Side-chain substitutions in a minibinder against a Bacteroidales Arm DNA-binding domain

A surface made of exposed strands and charged loops poses a mixed chemical problem. A binder has to pair with free backbone groups, cover scattered nonpolar side chains and accommodate lysines and arginines, all in competition with water. The site on this target, an Arm DNA-binding domain-containing protein from Bacteroidales, was such a surface.

The target sequence: MRSTFCVLFYLKRKDVRKDGTVPVMGRITIDGGKPAQFSCKMTVAPSLWNTETGRMTGRSVAAQEANKMLDGIRVKINNHYREIVDRDGFVTAEKVKNAFLGLEYRHEM

The starting design, a 73-residue minibinder: EEEEDDLEDIIYNLRGQLRYARRTGRVPESVRYFHYDDDQQYQQQNQQQYASVSENIRYLEELLRELERRLRQ

The two are predicted to dock like this:
């Protein structure tokens, strides 16, 4: 009961794009290991972001699509976590991040 | 590569999520963590389980404290 796994989404509020949106980032933490951060490759209106839920508010298409993308990212991250644990018997945040980004097995090849 | 540039933004979100968990007794989807229960490894074929609300609150508190300490360095 000691293995823990967390995915946090947050906004880079200092990186304001021309249309007023900011990038969404992900942060993976596994046990007490070094966290790994990655770009979700999406931007959102920061005024509509709910820090209490980590999701966009409102019923606009843009808000619903953003939340759907976040859900998809979480599913993919969870799948990579499980696959690496099953394959290797251990896992790090960097390994999960690289697998999500498609870098782990294609890094050199 | 360093999360120092992002620390203020990460802390900002964590404070909101911790406040939500304390006020509502619920954990936001964006911060739920899983744990692998080795003591019951065959109950769900090694399925991940969400931690309890109190475990999540302790996790968020410890993480926030750690990041706030880093920000002051």
């Amino acid at each position: 009961m000691r293995s823990t796994f967390c995915v946090l989404f947050y906004l880079k509020r200092k990186d304001v794009r021309k249309d007023g949106t900011v990038p969404v980032m992900g942060r993976i933490t596994i046990d007490g290991g070094k966290p790994a951060q990655f770009s979700c490759k999406m931007t959102v209106a920061p005024s509509l972001w709910n820090t209490e839920t980590g999701r966009m508010t409102g019923r606009s298409v843009a808000a619903q699509e953003a939340n759907k993308m976040l859900d998809g990212i979480r599913v993919k991250i969870n799948n990579h976590y499980r696959e690496i644990v099953d394959r290797d018997g251990f896992v790090t945040a960097e390994k999960v991040k690289n697998a999500f980004l498609g870098l782990e097995y294609r890094h050199e090849m | 590569e360093e999360e120092e540039d992002d620390l203020e933004d990460i802390i900002y979100n964590l404070r909101g999520q911790l406040r939500y968990a304390r006020r509502t007794g619920r954990v936001p989807e964006s911060v739920r963590y899983f744990h692998y229960d080795d003591d019951q490894q065959y109950q769900q074929q090694n399925q991940q389980q969400y931690a309890s609300v109190s475990e999540n609150i302790r996790y968020l508190e410890e993480l926030l404290r750690e990041l706030e300490r880093r920000l002051r360095q």

The binder had two helices, with loops and a short strand between them. Each mutant was made from the best design so far, called the baseline, and compared with it. All structures and changes in binding were predictions, not measurements.

1. The first mutant combined D6->T and P28->V. Binder D6, in the first helix, had hydrogen-bonded to target Y10 and Q37 and formed a salt bridge with K12, while loop residue P28 lay against target E52 and T53. Computed binding went down. T6 touched only target Y10, and V28 only target T53. The lost polar contacts were a plausible cause, although the two substitutions were not separated.

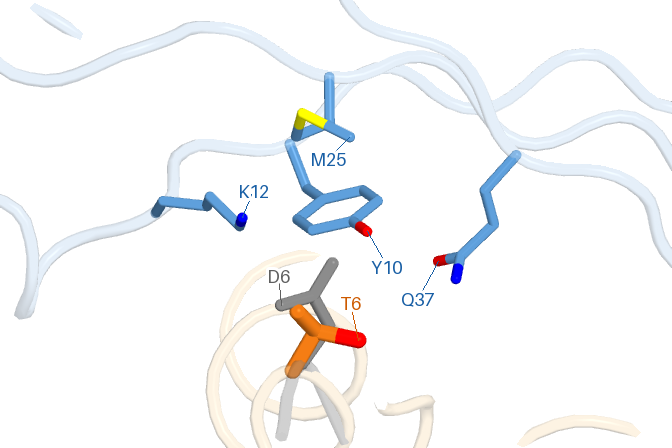
D6->T near target Y10, K12 and Q37, with the old side chain gray, the new one orange and target residues blue. Throughout, dashed lines are the polar contacts of just the one model drawn; only those that persist from model to model count as bonds in the text.

2. Y33->P and Y59->F replaced two binder tyrosines: Y33, just before the strand, had rested on target T4 and C6, and Y59, in the second helix, on C6. The modelled interface improved, and this mutant became the baseline. P33 only grazed the target, F59 met target T4, and binder H35 gained a hydrogen bond to T4. Proline may have steadied the approach to the strand, or losing a hydroxyl at 59 may have eased burial.

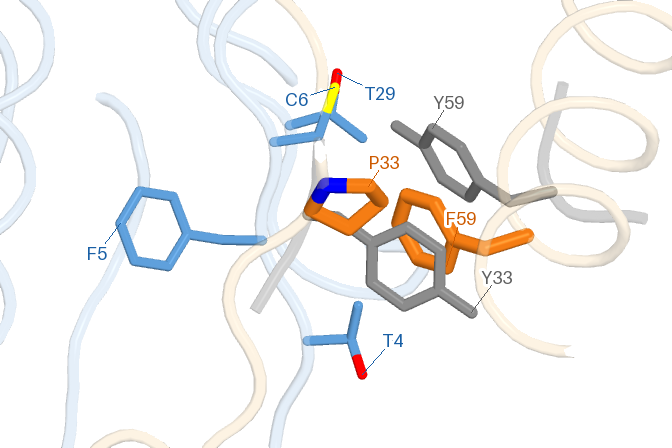
Y33->P and Y59->F beside target T4, F5, C6 and T29.

3. N13->T and Y20->M both fell in the first helix. N13 had touched target Y10 and T51 and hydrogen-bonded to W49, while Y20 leaned on target E52. The calculation favored the pair, and both were carried into the baseline. T13 kept the packing without the hydrogen bond, and M20 reached target T53 as well as E52. Binder Q17 gained a hydrogen bond to the backbone of target T51, suggesting that the two smaller side chains together let the helix settle better.

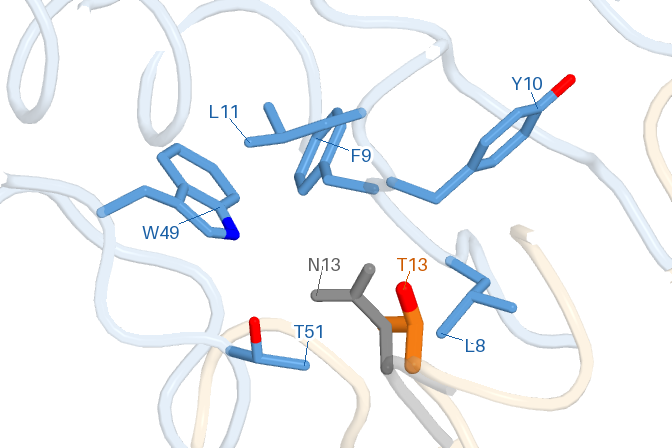
N13->T among target L8, Y10, W49 and T51.

4. E4->R and E62->R reversed one charge in each helix, at glutamates that had no lasting target contact. The change was expected to hurt. Neither arginine engaged the target, while binder I10 lost its contact with target L8, and binder F59 with target C6. Added positive charge may have suited this basic site poorly, but no direct contact explained the result.

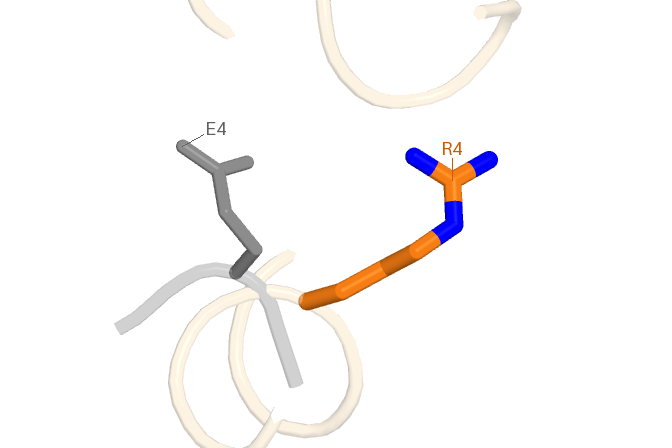
E4->R, with no target residue near enough to draw.

5. The loop substitutions E29->R and Q43->I came next. The backbone of E29 had hydrogen-bonded to target R74, whereas Q43 had no regular partner. Computed binding went down sharply. R29 kept the backbone bond but placed its charge near target R55 and R74, and the binder shifted on the target. Repulsion among the arginines was a likely contributor.

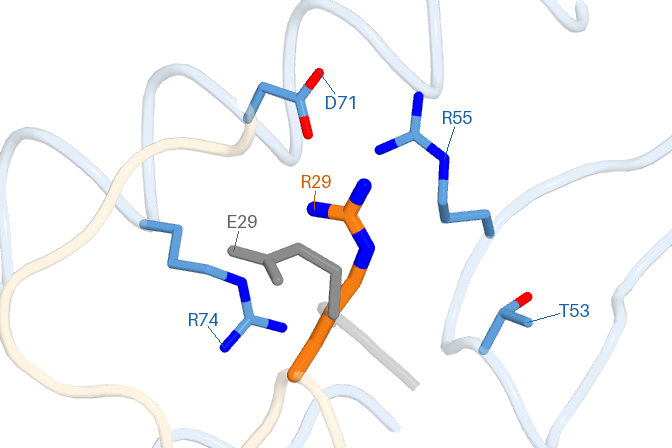
E29->R near target T53, R55, D71 and R74.

6. G16->A added a methyl group in the first helix, where glycine had only brushed target E52, and Y42->P changed a loop residue with no stable target contact. Computed binding was essentially unchanged, so neither was kept. A16 fitted against target T51 and E52. There was apparently room for a methyl group, though the pair brought no net benefit.

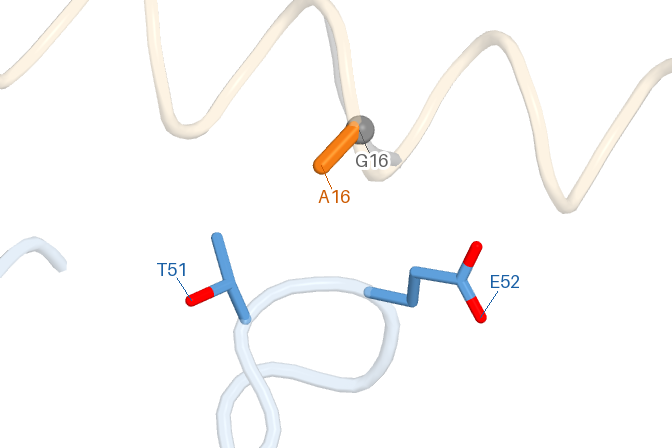
G16->A beside target T51 and E52.

7. In the second helix, E62->R was paired with R70->K. E62 had no consistent partner, and R70 sat near the like charge of target R27. The calculation strongly disfavored this mutant. K70 avoided that encounter, but R62 now approached target R2, and binder S30 lost its contacts with target T53 and G54. One repulsion seemed to have been traded for another, with the loop disturbed as well.

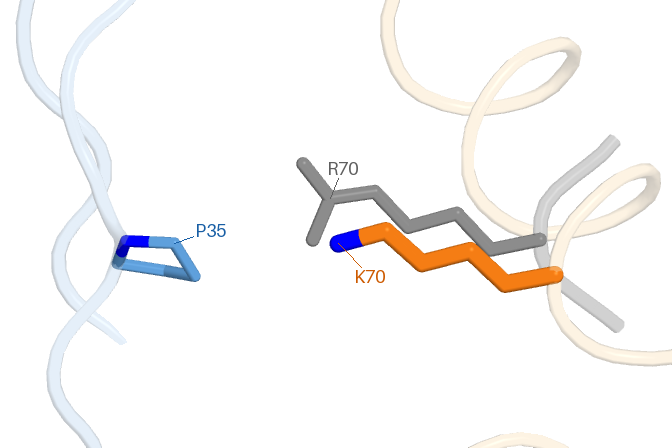
R70->K with target P35.

8. D38->E accompanied E62->R in another mutant. D38, just past the strand, had made a backbone-to-backbone hydrogen bond with target M1, while E62 had no stable contact. The modelled interface deteriorated markedly. E38 kept the bond and added packing on M1, and R62 found no partner, but binder R32 lost its bond to target R74. Every mutant containing R62 had fared poorly, which cast suspicion on it without isolating it.

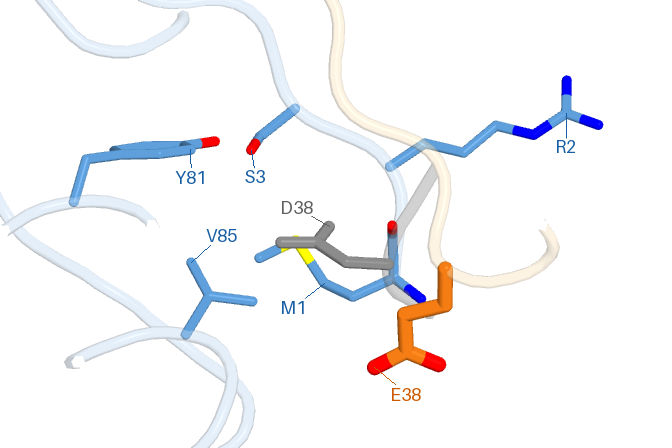
D38->E near target M1, R2, S3 and V85.

9. Q44->I, in a loop, and N56->T, in the second helix, replaced two amides that had no persistent contact with the target. Computed binding went down steeply. Neither new residue engaged the target, although binder E29 lost its bond to target R74. Beta-branched side chains might have altered the binder's own conformation, but the local contacts offered no explanation.

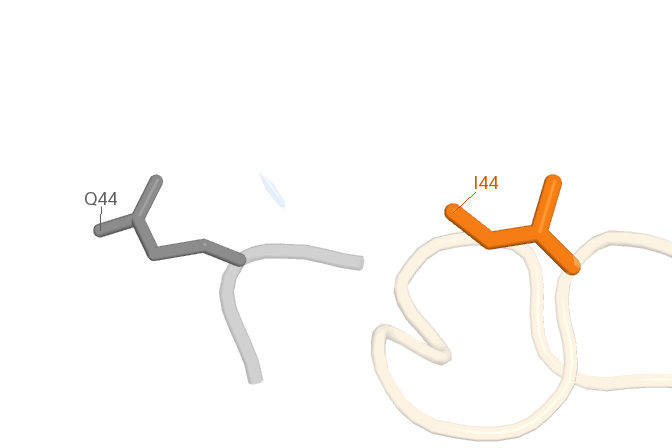
Q44->I, with the old binder overlaid on the new pose and no target residue close enough to draw.

10. E3->Y and E29->W exchanged acids for aromatic rings. E3, early in the first helix, had no steady partner in the baseline, and E29 had its backbone bond to target R74. The pair was expected to hurt considerably. Y3 lay on target M25 and Q37, and W29 on target F9 and R74, but the backbone bond disappeared, as did the bond from binder S30 to target T53. The new packing apparently failed to repay the loss of hydrogen bonds and negative charge.

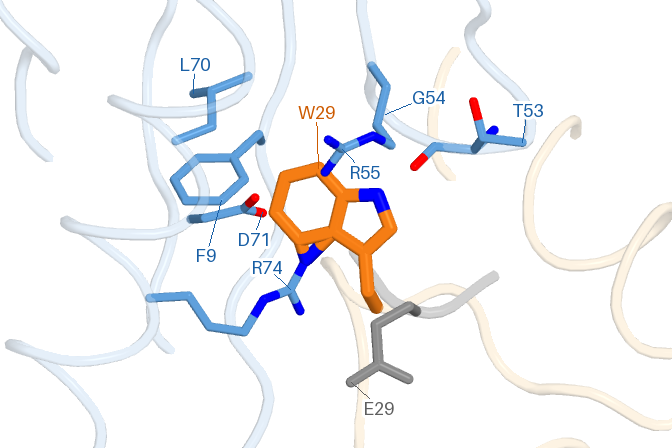
E29->W among target F9, T53, G54 and R74.

11. D38->R was combined with F59->Y, which restored the original tyrosine. D38 had bonded to the backbone of target M1, and in the baseline F59 covered target T4 and C6. The modelled interface deteriorated greatly. R38 retained the bond and reached target V85, whereas Y59 touched only T4, and binder P33 also came off C6. Poorer coverage of that cysteine, the charge reversal, or both could have been responsible.

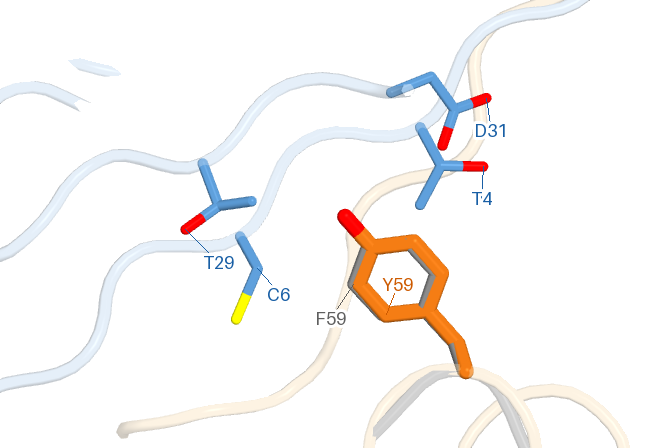
F59->Y beside target T4, C6, T29 and D31.

12. D9->Y and D38->F replaced two aspartates. D9, in the first helix, had touched target Y10 and hydrogen-bonded to the backbone of R13, and D38 had paired with target M1. This mutant was heavily disfavored by the calculation. Y9 spread across target Y10, K12, R13 and K14, bonding to the K14 backbone instead, while F38 kept its bond and added target S3 and V85. Near so many basic residues, two negative charges may have been worth more than a broader contact surface.

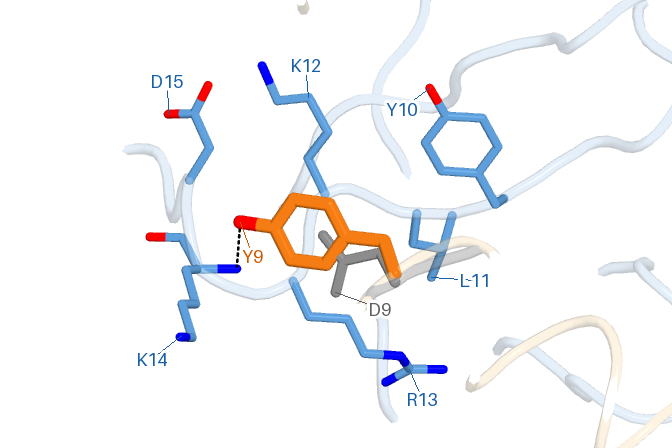
D9->Y alongside target Y10, K12, R13 and K14.

13. D37->W and D39->F altered the end of the strand and the adjoining loop. D37 had lain against target R2, while D39 had no regular partner. Computed binding went down by a wide margin. Neither ring found a lasting contact, and binder I10 and V31 both left target L8. The mutant probably gave up useful charge while leaving nonpolar surface with nothing on the target to cover.

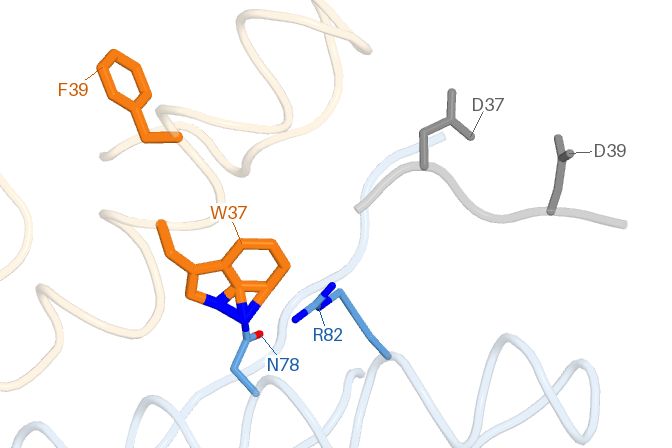
D37->W and D39->F near target N78 and R82, with the old binder overlaid on the new pose.

14. R19->K came with D39->A. R19, in the first helix, had formed a salt bridge with target E52, and D39 had no stable contact. These substitutions were expected to hurt substantially. Neither K19 nor A39 held on to the target. Lysine preserved the charge but perhaps lacked the reach and hydrogen-bonding geometry of arginine, and removing the acid at 39 may also have mattered.

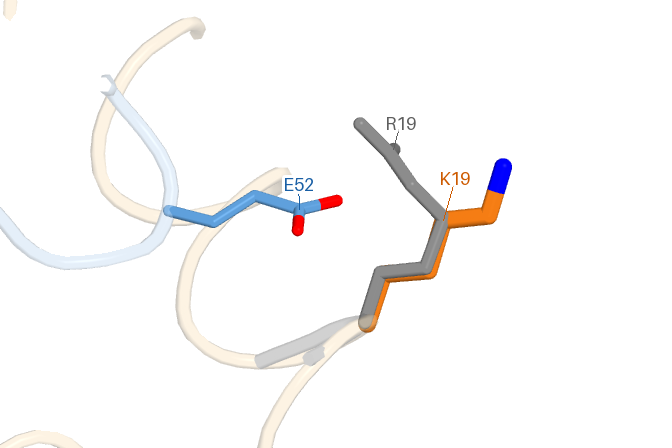
R19->K with target E52.

15. P28->N and R32->Y changed the loop before the strand. In the baseline, P28 only skimmed target E52 and T53, and the R32 backbone hydrogen-bonded to target R74. A large deterioration of the modelled interface followed. N28 gained a bond to the backbone of target T53, but Y32 lost the R74 bond and made only glancing contacts. Removing the proline or introducing the ring may have reshaped the loop.

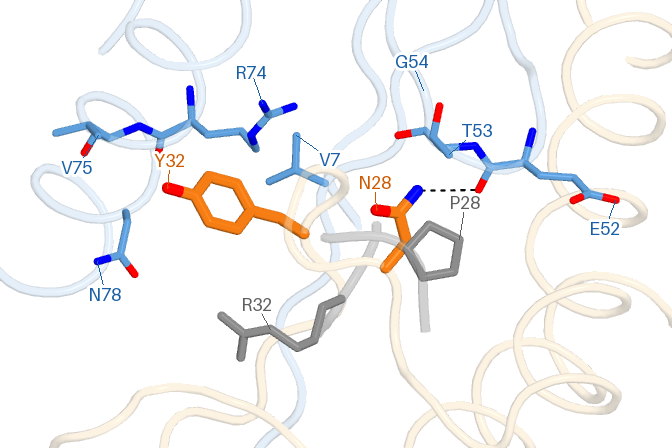
P28->N and R32->Y near target E52, T53, R74 and N78.

16. D6->L and P33->V revisited two positions. D6 had hydrogen-bonded to target Y10 and Q37, and P33 rested on target C6 in the baseline. The calculation strongly disfavored the combination. L6 touched target Y10 and K12 without either bond, and V33 moved to target T4. As with threonine earlier, the result suggested that position 6 benefited from aspartate's polar contacts, though neither replacement was tested alone.

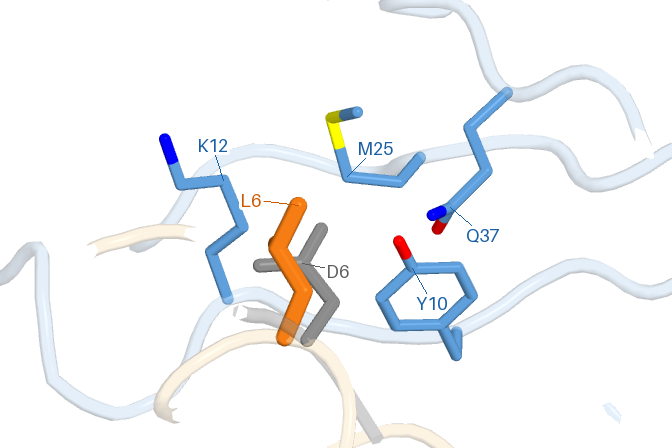
D6->L near target Y10, K12, M25 and Q37.

17. Q17->L and Q44->N replaced two glutamines. Q17, in the first helix, had hydrogen-bonded to the backbone of target T51 and touched E52, while Q44 had no consistent partner. Computed binding went down. L17 bonded to target T51 through its own backbone and leaned on T53, N44 stayed unengaged, and binder T13 lost contact with T51. Leucine has no side-chain hydrogen-bond donor, so the helix may have seated differently.

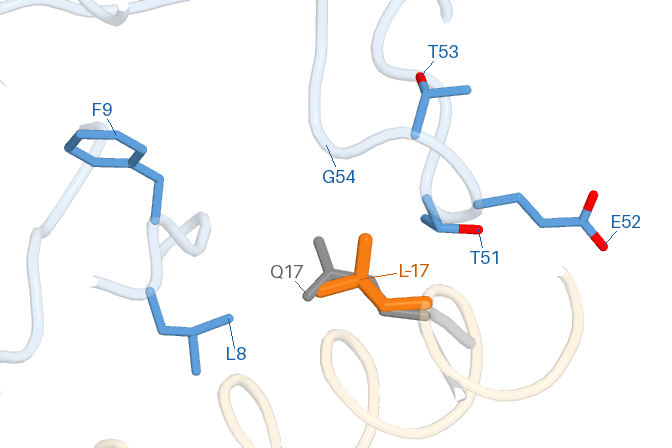
Q17->L among target L8, T51, E52 and T53.

The best design overall was the third mutant, carrying N13->T, Y20->M, Y33->P and Y59->F. Its computed binding was far better than that of the start, and its interface was predicted with confidence.

The final sequence: EEEEDDLEDIIYTLRGQLRMARRTGRVPESVRPFHYDDDQQYQQQNQQQYASVSENIRFLEELLRELERRLRQ

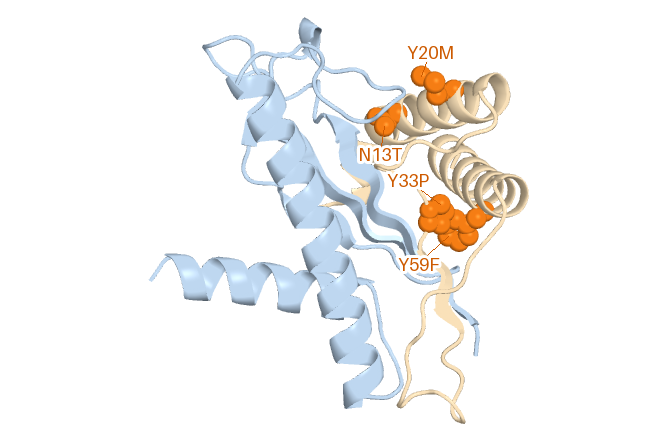
The final complex, with the target pale blue, the binder pale orange and the side chains that differ from the start as orange spheres.

The predictions favored a first helix that matched the target's polar groups: aspartate at 6 for target Y10 and Q37, acids at 8 and 9 for target K14 and the R13 backbone, glutamine at 17 for target T51, and arginines at 19 and 23 for target E52. Moderately sized side chains supplied the packing, with binder I10 and V31 on target L8, T13 on target Y10 and T51, and M20 on target E52 and T53. The contact between I10 and L8 vanished in most disfavored mutants, even after distant substitutions, so it may have been a sign of good seating.

Beyond that helix, the preferred model presented the backbone of binder residues 29, 30 and 32 to target R74. Binder F34, Y36 and D38 paired with the backbones of target F5, S3 and M1, and the two binder rings also lay against a target helix. Proline at 33 and phenylalanine at 59 covered target C6.

Because substitutions came in pairs, these preferences remained inferences. Taken together, the predictions favored keeping the binder's acids and loop geometry, and avoiding extra arginines or large nonpolar replacements for polar residues, even where those added contacts.